Designing a nanobody against a DUF1553 domain-containing protein

The target was a DUF1553 domain-containing protein from Cystobacter fuscus.

Target sequence: MVVYEPLKTTGATTPNVIDRMALAACARRVSLDVTTPGEALLFKRLELDAQGRLAHREGAPVRDAITSLYQRALLRNPTPTEVDTLSQLSTRMESMGSQTPGRDWMTLACFTVLSSAESVFF

Starting nanobody, numbered sequentially along the chain: QVQLVESGGGLVQPRGSLRLSCAASGFNGKILVMSWYRQAPGKEREMVSTIFFYIPETNYSDSVKGRFTISRDNAKNTVYLHMNSLKPEDTAVYYCNAFAWGDDPWGQGTQVTVSS

Predicted starting complex, target first:
């Protein structure tokens, strides 16, 4: 018989646990969406080239992915500032030296939304 | 107020070493990425090194690979640039940048001068 203990209450380690869970969930979701495009949930319209870069670092495919992420994770549309921030990140991934800029962007965008205070405290 | 404060610049001889620091404070959200950039007189600002906070990746421009190392203090929002084997062409103002939620601030810069 497996005995379960409840998680300890909030404290200095609770945000770290949420961050670790959000990052793990996002890494898994990105891997699934990239390897099985026909069954993608969050990043359906995004295409990666042979070097792992987004085919369109700006424009509708990126904005649609951001919108879908907010709608699925937070049940709302993103604000213009939220769209702008994550869109800017997508265009800067290569200049910041990322070796897999498309996957890195997907992971960071997902992590940012899932680890936000809204996703934890609603 | 969101702040980035660079320190550690100075005058150094060729083949010398310096350690730059960038301390971040006042952020309301997570810092995703911190980078060092530099700008020599008459040139565009260029990326030197980047460290990602939530993915296991550090990156360097080709001109500094093998000589510079970026690192992070896990207990602080502080990033270091360890510069070794310095050359006159490394002379520049070095800027710290952070990419965070809603903010993309820059520090004031710290001068590094490598004289012959």
């Amino acid at each position: 018989m497996v005995v379960y203990e409840p998680l300890k209450t909030t404290g200095a380690t609770t945000p770290n646990v949420i961050d670790r869970m959000a990052l793990a969930a996002c890494a898994r979701r990105v891997s699934l969406d990239v390897t099985t495009p026909g069954e993608a949930l969050l990043f359906k319209r995004l295409e990666l080239d042979a070097q792992g870069r987004l085919a369109h670092r700006e424009g509708a495919p990126v904005r649609d992915a951001i919108t879908s992420l907010y709608q699925r994770a937070l049940l709302r549309n993103p604000t213009p500032t939220e769209v702008d921030t994550l869109s800017q990140l997508s265009t800067r991934m290569e200049s910041m030296g990322s070796q897999t800029p498309g996957r890195d962007w997907m992971t960071l965008a997902c992590f940012t939304v899932l680890s936000s205070a809204e996703s934890v405290f609603f | 107020q969101v702040q980035l404060v660079e320190s550690g610049g100075g005058l150094v001889q060729p083949r010398g070493s310096l350690r730059l620091s960038c301390a971040a404070s006042g952020f309301n959200g997570k810092i995703l990425v911190m980078s060092w950039y530099r700008q020599a007189p008459g040139k565009e600002r260029e990326m030197v090194s980047t460290i990602f906070f939530y993915i296991p990746e550090t990156n360097y421009s080709d001109s500094v690979k093998g000589r510079f190392t970026i690192s992070r203090d896990n207990a602080k929002n502080t990033v270091y640039l360890h510069m070794n084997s310095l050359k006159p062409e490394d002379t520049a103002v070095y800027y710290c940048n952070a990419f965070a939620w809603g903010d993309d601030p820059w520090g004031q810069g710290t001068q590094v001068t490598v004289s012959s």

Every structure and binding outcome described here was computed rather than measured.

The T50I/Y54W/A100F variant was dropped, as it was predicted to bind far worse than the start. Originally, binder T50 hydrogen-bonded to the backbone of target M96, Y54 rested against target F111, and A100 grazed target T85. The variant could not be placed reliably on the target, so crowding by the larger side chains was only a possible explanation.

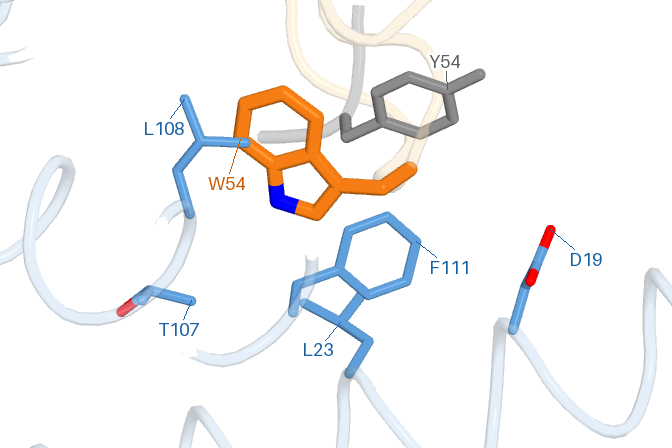
Y54W near target D19, L23 and F111, with the old side chain gray, the new one orange and target residues blue. Dashes in these pictures mark polar contacts in a single prediction; only those that persist from model to model count as bonds in the text.

The predicted effect of K30Y/F52N on affinity was severely detrimental. No dependable complex emerged. The changes removed the charge that paired with target D19 and the ring that lay against target M93, M96 and L108, and either loss could have mattered.

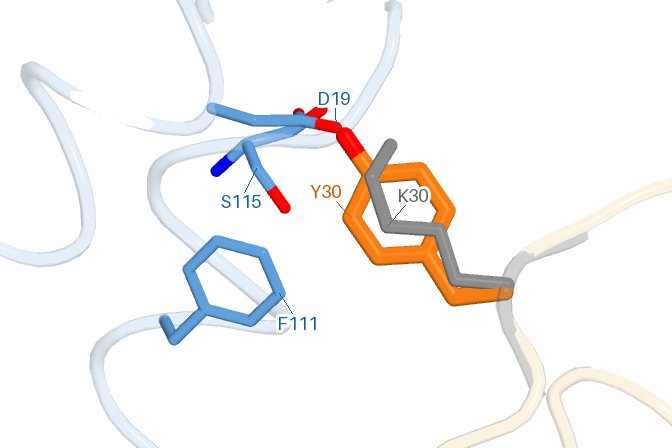
K30Y laid onto the starting pose, near target D19, F111 and S115.

The binder with W101I/D104E was expected to bind more avidly than the start and became the current lead. In CDR3, isoleucine kept tryptophan's contacts with target T85, L86 and T112 but gave up Y70 and E82. Binder position 104 lost its salt bridge to target R92. Gains nearby may have compensated: binder F99 reached target M96, and the G102 backbone hydrogen-bonded to target T85.

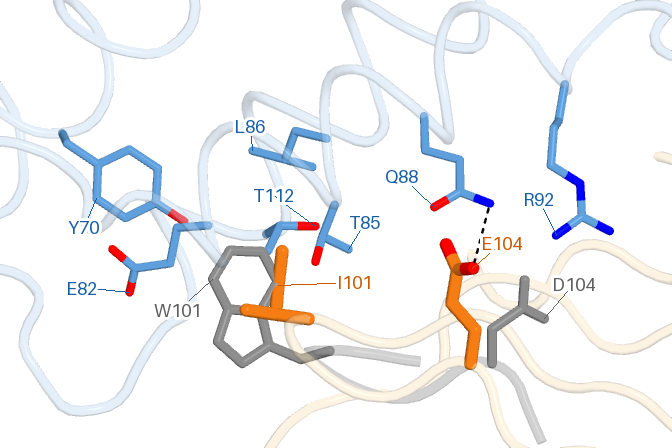
W101I/D104E with target T85, L86, R92 and T112.

With L32V/Y54M in place, the target was predicted to be engaged far worse than by the current lead. Valine met target L108, while methionine kept target F111 and added L23. These contacts did not explain the decline.

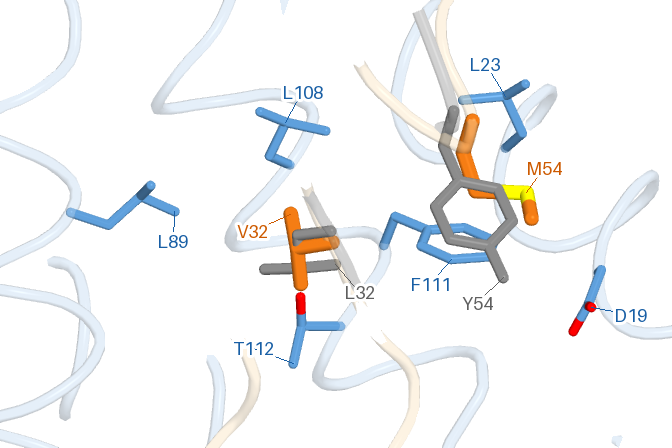
L32V/Y54M with target L23, L108 and F111.

Within the binder, N59L/N97D decreased predicted affinity. Aspartate turned a hydrogen bond with target R92 into a salt bridge, but binder Y37 lost its own bond to that arginine. Leucine's nonpolar side chain could not replace asparagine's hydrogen bonds to the backbone of target M96 and G97, a plausible cost.

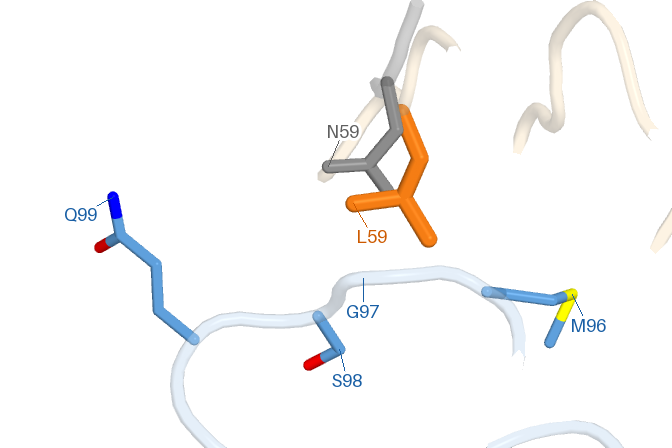
N59L beside target M96, G97 and S98.

The T50Y/Y54F variant was discarded, with far worse modelled binding. Binder position 50 moved its hydrogen bond from the backbone of target M96 to that of S98, and binder Y37, I55 and N59 lost contacts. Phenylalanine still met target F111, so preserving that aromatic contact was not enough in this combination.

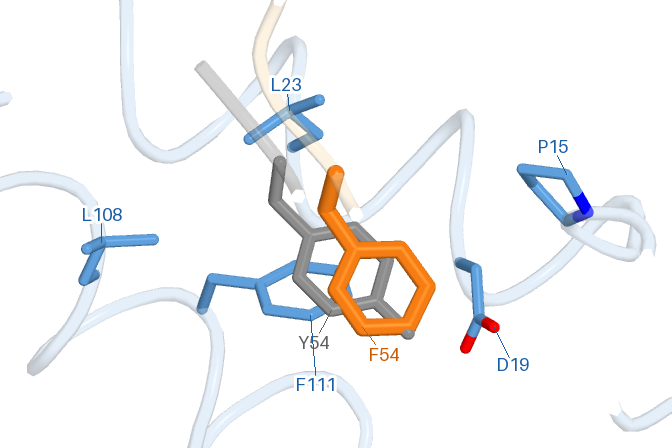
Y54F with target D19, L23 and F111.

The computed effect of T50Y/I101L/E104Y on affinity was detrimental. Leucine kept isoleucine's partners, and Y104 hydrogen-bonded to target Q88. However, Y50 again bonded to target S98 instead of M96, and binder Y37 and N59 again lost contacts. The repetition suggested that a large ring at position 50 disturbed its surroundings.

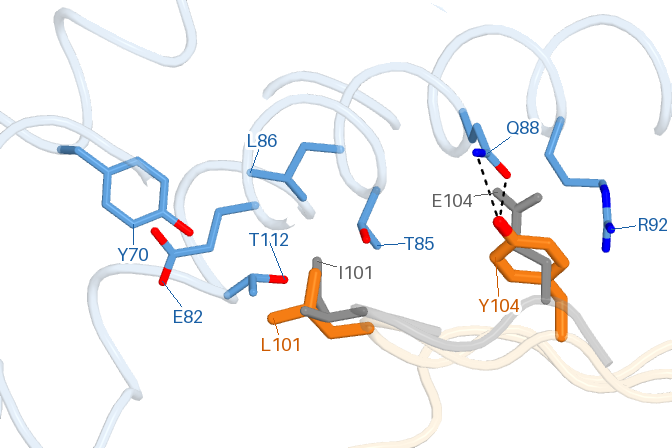
I101L/E104Y with target T85, L86, Q88 and T112.

The binder with F52L/Y54R was expected to bind far less avidly than the current lead. Leucine retained the same hydrophobic partners, and arginine added a salt bridge to target D19. Meanwhile binder K30, N59 and F99 lost packing against target F111, G97 and M96, respectively, which may have outweighed the new charge pair.

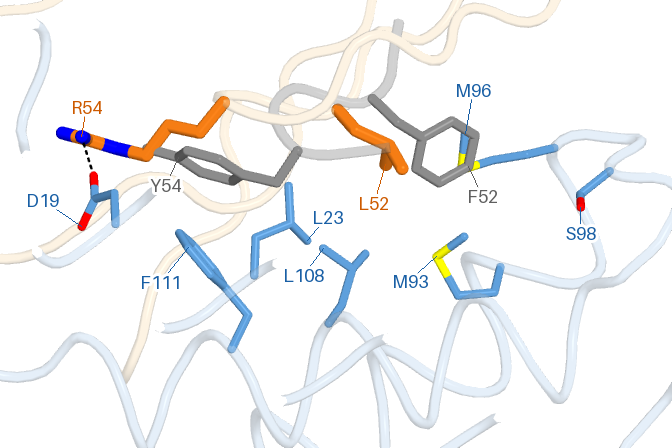
F52L/Y54R with target D19, M93, M96, L108 and F111.

With Y54K/I55V/G102N in place, predicted engagement of the target was far worse. Lysine still reached target F111, but the shorter valine traded target D104 and L108 for T107. Binder position 102 lost its backbone hydrogen bond to target T85, and I101 lost its packing there, suggesting that both CDR2 and CDR3 fitted less well.

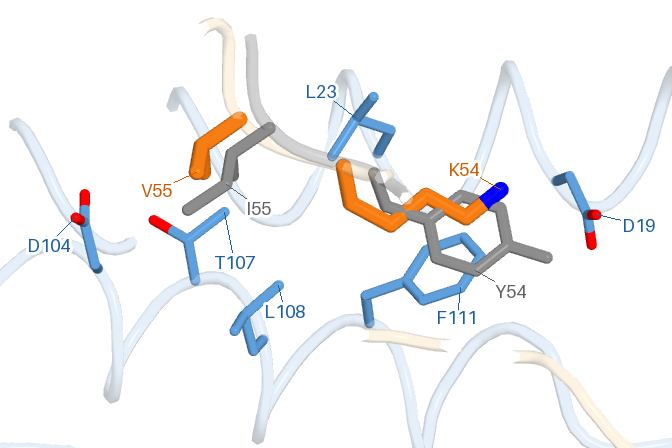
Y54K/I55V with target D104, T107, L108 and F111.

Within the binder, L32Y/I55W/P56D increased predicted affinity, and these changes joined W101I/D104E in the current lead. Where L32 had only skimmed the surface, tyrosine lay against target L108, F111 and T112. Tryptophan spanned target Y4, L23, T107 and L108, while aspartate brushed target V3 and L7. Broader burial of nonpolar surface probably offset the hydrogen bonds lost by binder Y37 and E57, though no single change could be credited.

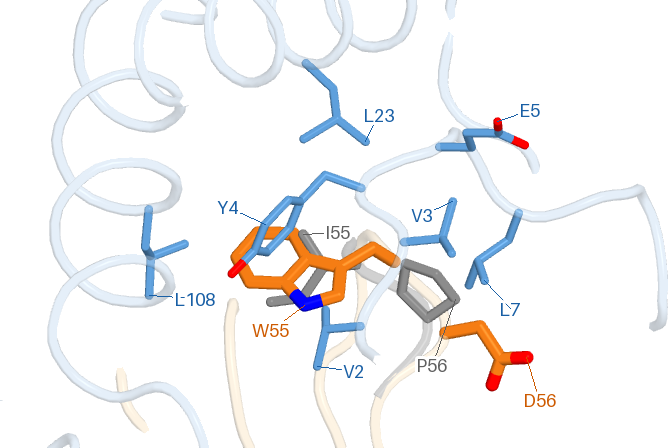
I55W/P56D near target V3, Y4, L7, L23 and L108, with the old binder laid onto the new pose.

The W55F/E104Q variant was predicted to bind worse and was set aside. The smaller ring no longer reached target Y4. Binder E104 had formed a salt bridge with target R92 in the current lead, which neutral glutamine could not maintain. Both losses may have contributed.

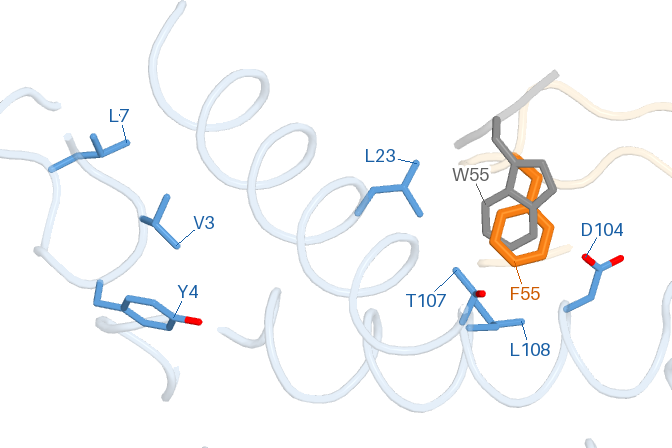
W55F with target Y4, L23, T107 and L108.

The predicted effect of Y32N/F99Y/G102P on affinity was beneficial, making this the current lead. Asparagine gave up target F111 but hydrogen-bonded to T112. Y99, with its added hydroxyl, bonded to target Q88 and R92 while keeping T85 and L89 and reaching M96. Proline settled against target T81 and E82, with a backbone hydrogen bond to T85. Better polar pairing and a stiffer CDR3 were plausible reasons, though the changes were not tested separately.

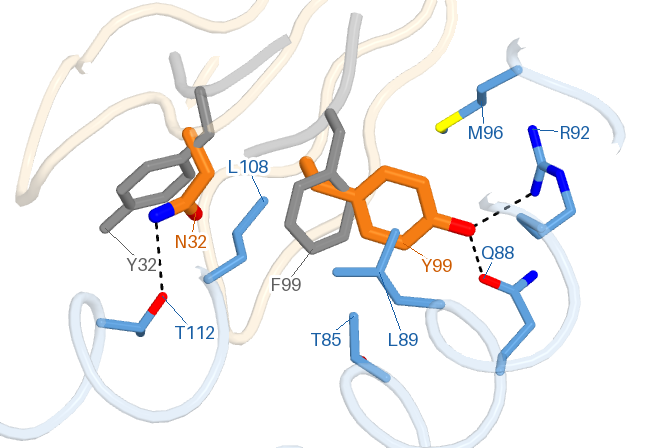
Y32N/F99Y with target Q88, R92, L108 and T112.

The binder with Y54W/Y99D was expected to bind far less avidly than the current lead, and its position on the target was uncertain. Aspartate might seem a match for target R92, but it lacked the ring that had covered target T85, L89 and M96. Extra bulk beside target F111 may also have hurt.

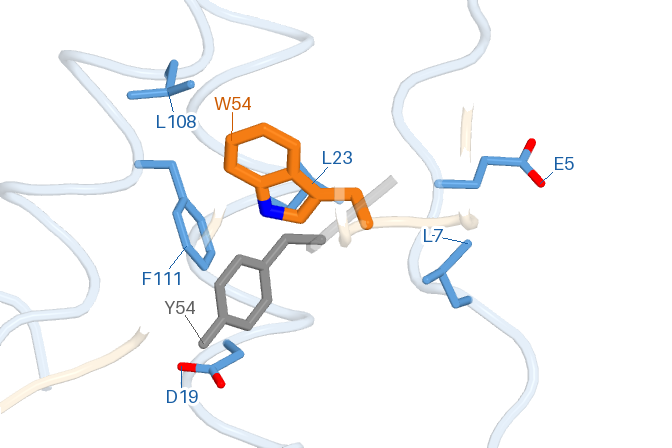
Y54W laid onto the current lead's pose, near target L23, L108 and F111.

With N32L/W55L/E104D in place, modelled engagement of the target was far worse. Aspartate preserved the salt bridge to target R92, but L32 lost the hydrogen bond to target T112, and L55 fell short of target Y4 and L23. This fitted the idea that position 55 benefited from tryptophan's reach.

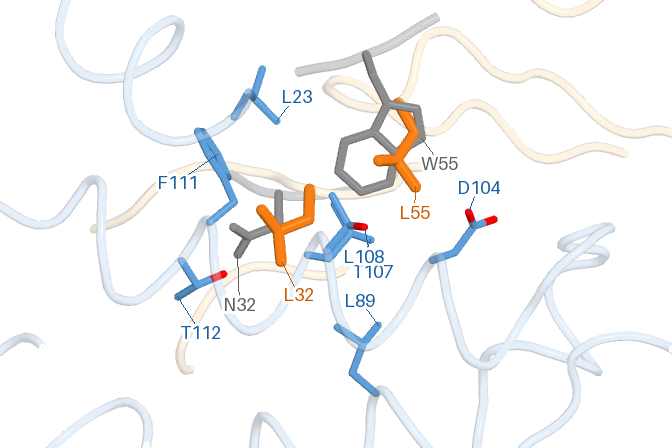
N32L/W55L with target L23, L108, F111 and T112.

Within the binder, S35F/N59F sharply decreased predicted affinity and left no trustworthy binding arrangement. Binder S35 had lightly touched target M96, and N59 had bonded to its backbone. Phenylalanines may have crowded this area as well as removing a polar partner.

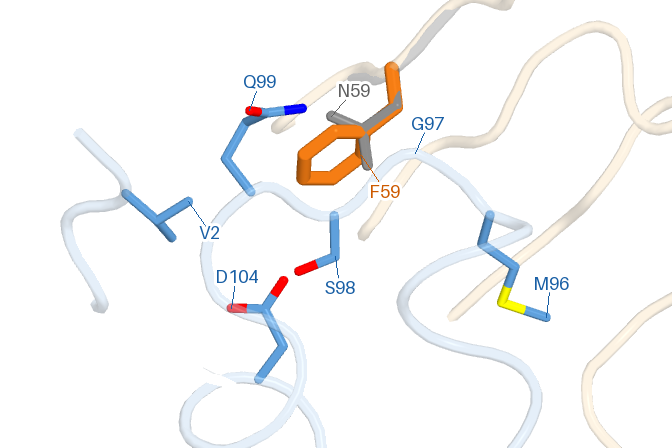
N59F laid onto the current lead's pose, near target M96, G97 and S98.

The F53W/N59H/Y99Q variant was dropped for far worse predicted binding. Binder position 53 still only grazed target L7, and histidine bonded to the backbone of target G97 instead of M96. Glutamine kept a hydrogen bond to target R92 but lost most of tyrosine's packing, while binder P102 lost target T81 and E82. A looser CDR3 probably contributed.

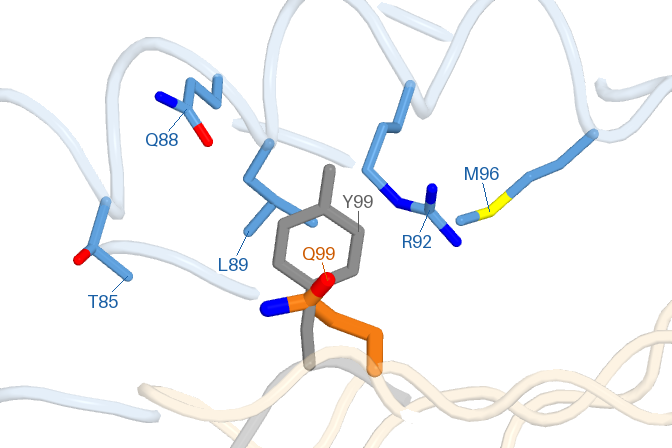
Y99Q with target Q88, L89 and R92.

The computed effect of T50G/E57D/Y99S on affinity was strongly detrimental. The complex was too uncertain to read new contacts from. Glycine and serine removed side-chain bulk that had met target M96 and its helix, a likely cost, while aspartate retained the negative charge that had sat near target D104.

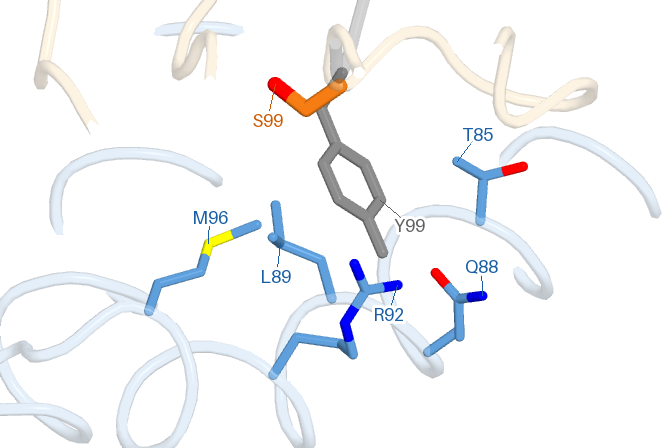
Y99S laid onto the current lead's pose, near target Q88, L89, R92 and M96.

The best design overall carried L32N/I55W/P56D/F99Y/W101I/G102P/D104E. It was predicted to bind far better than the start, with a confidently modelled interface.

Final sequence: QVQLVESGGGLVQPRGSLRLSCAASGFNGKINVMSWYRQAPGKEREMVSTIFFYWDETNYSDSVKGRFTISRDNAKNTVYLHMNSLKPEDTAVYYCNAYAIPDEPWGQGTQVTVSS

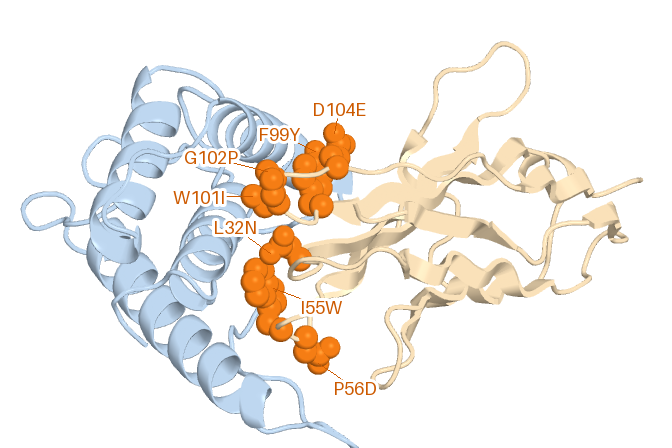
The final complex, with the target pale blue, the binder pale orange and side chains that differ from the start as orange spheres.

For this target, the predictions favored broad aromatic contacts supported by well-placed polar groups. In CDR2, that meant tryptophan at 55 reaching target Y4 and L23, phenylalanine at 52 against target M93 and L108, and tyrosine at 54 against target F111. In CDR3, they favored tyrosine at 99 and glutamate at 104 for target Q88 and R92, with isoleucine at 101 and proline at 102 around target T85. Elsewhere, binder K30 paired with target D19, N32 bonded to target T112, and the compact polar T50 and N59 held the backbone of target M96.

The predictions argued against shrinking binder positions 52, 55 or 99, putting bulky or nonpolar side chains at 50 or 59, and replacing Y54, since every variant that altered it fared far worse. Because changes always came in groups, these preferences remained inferences about individual positions.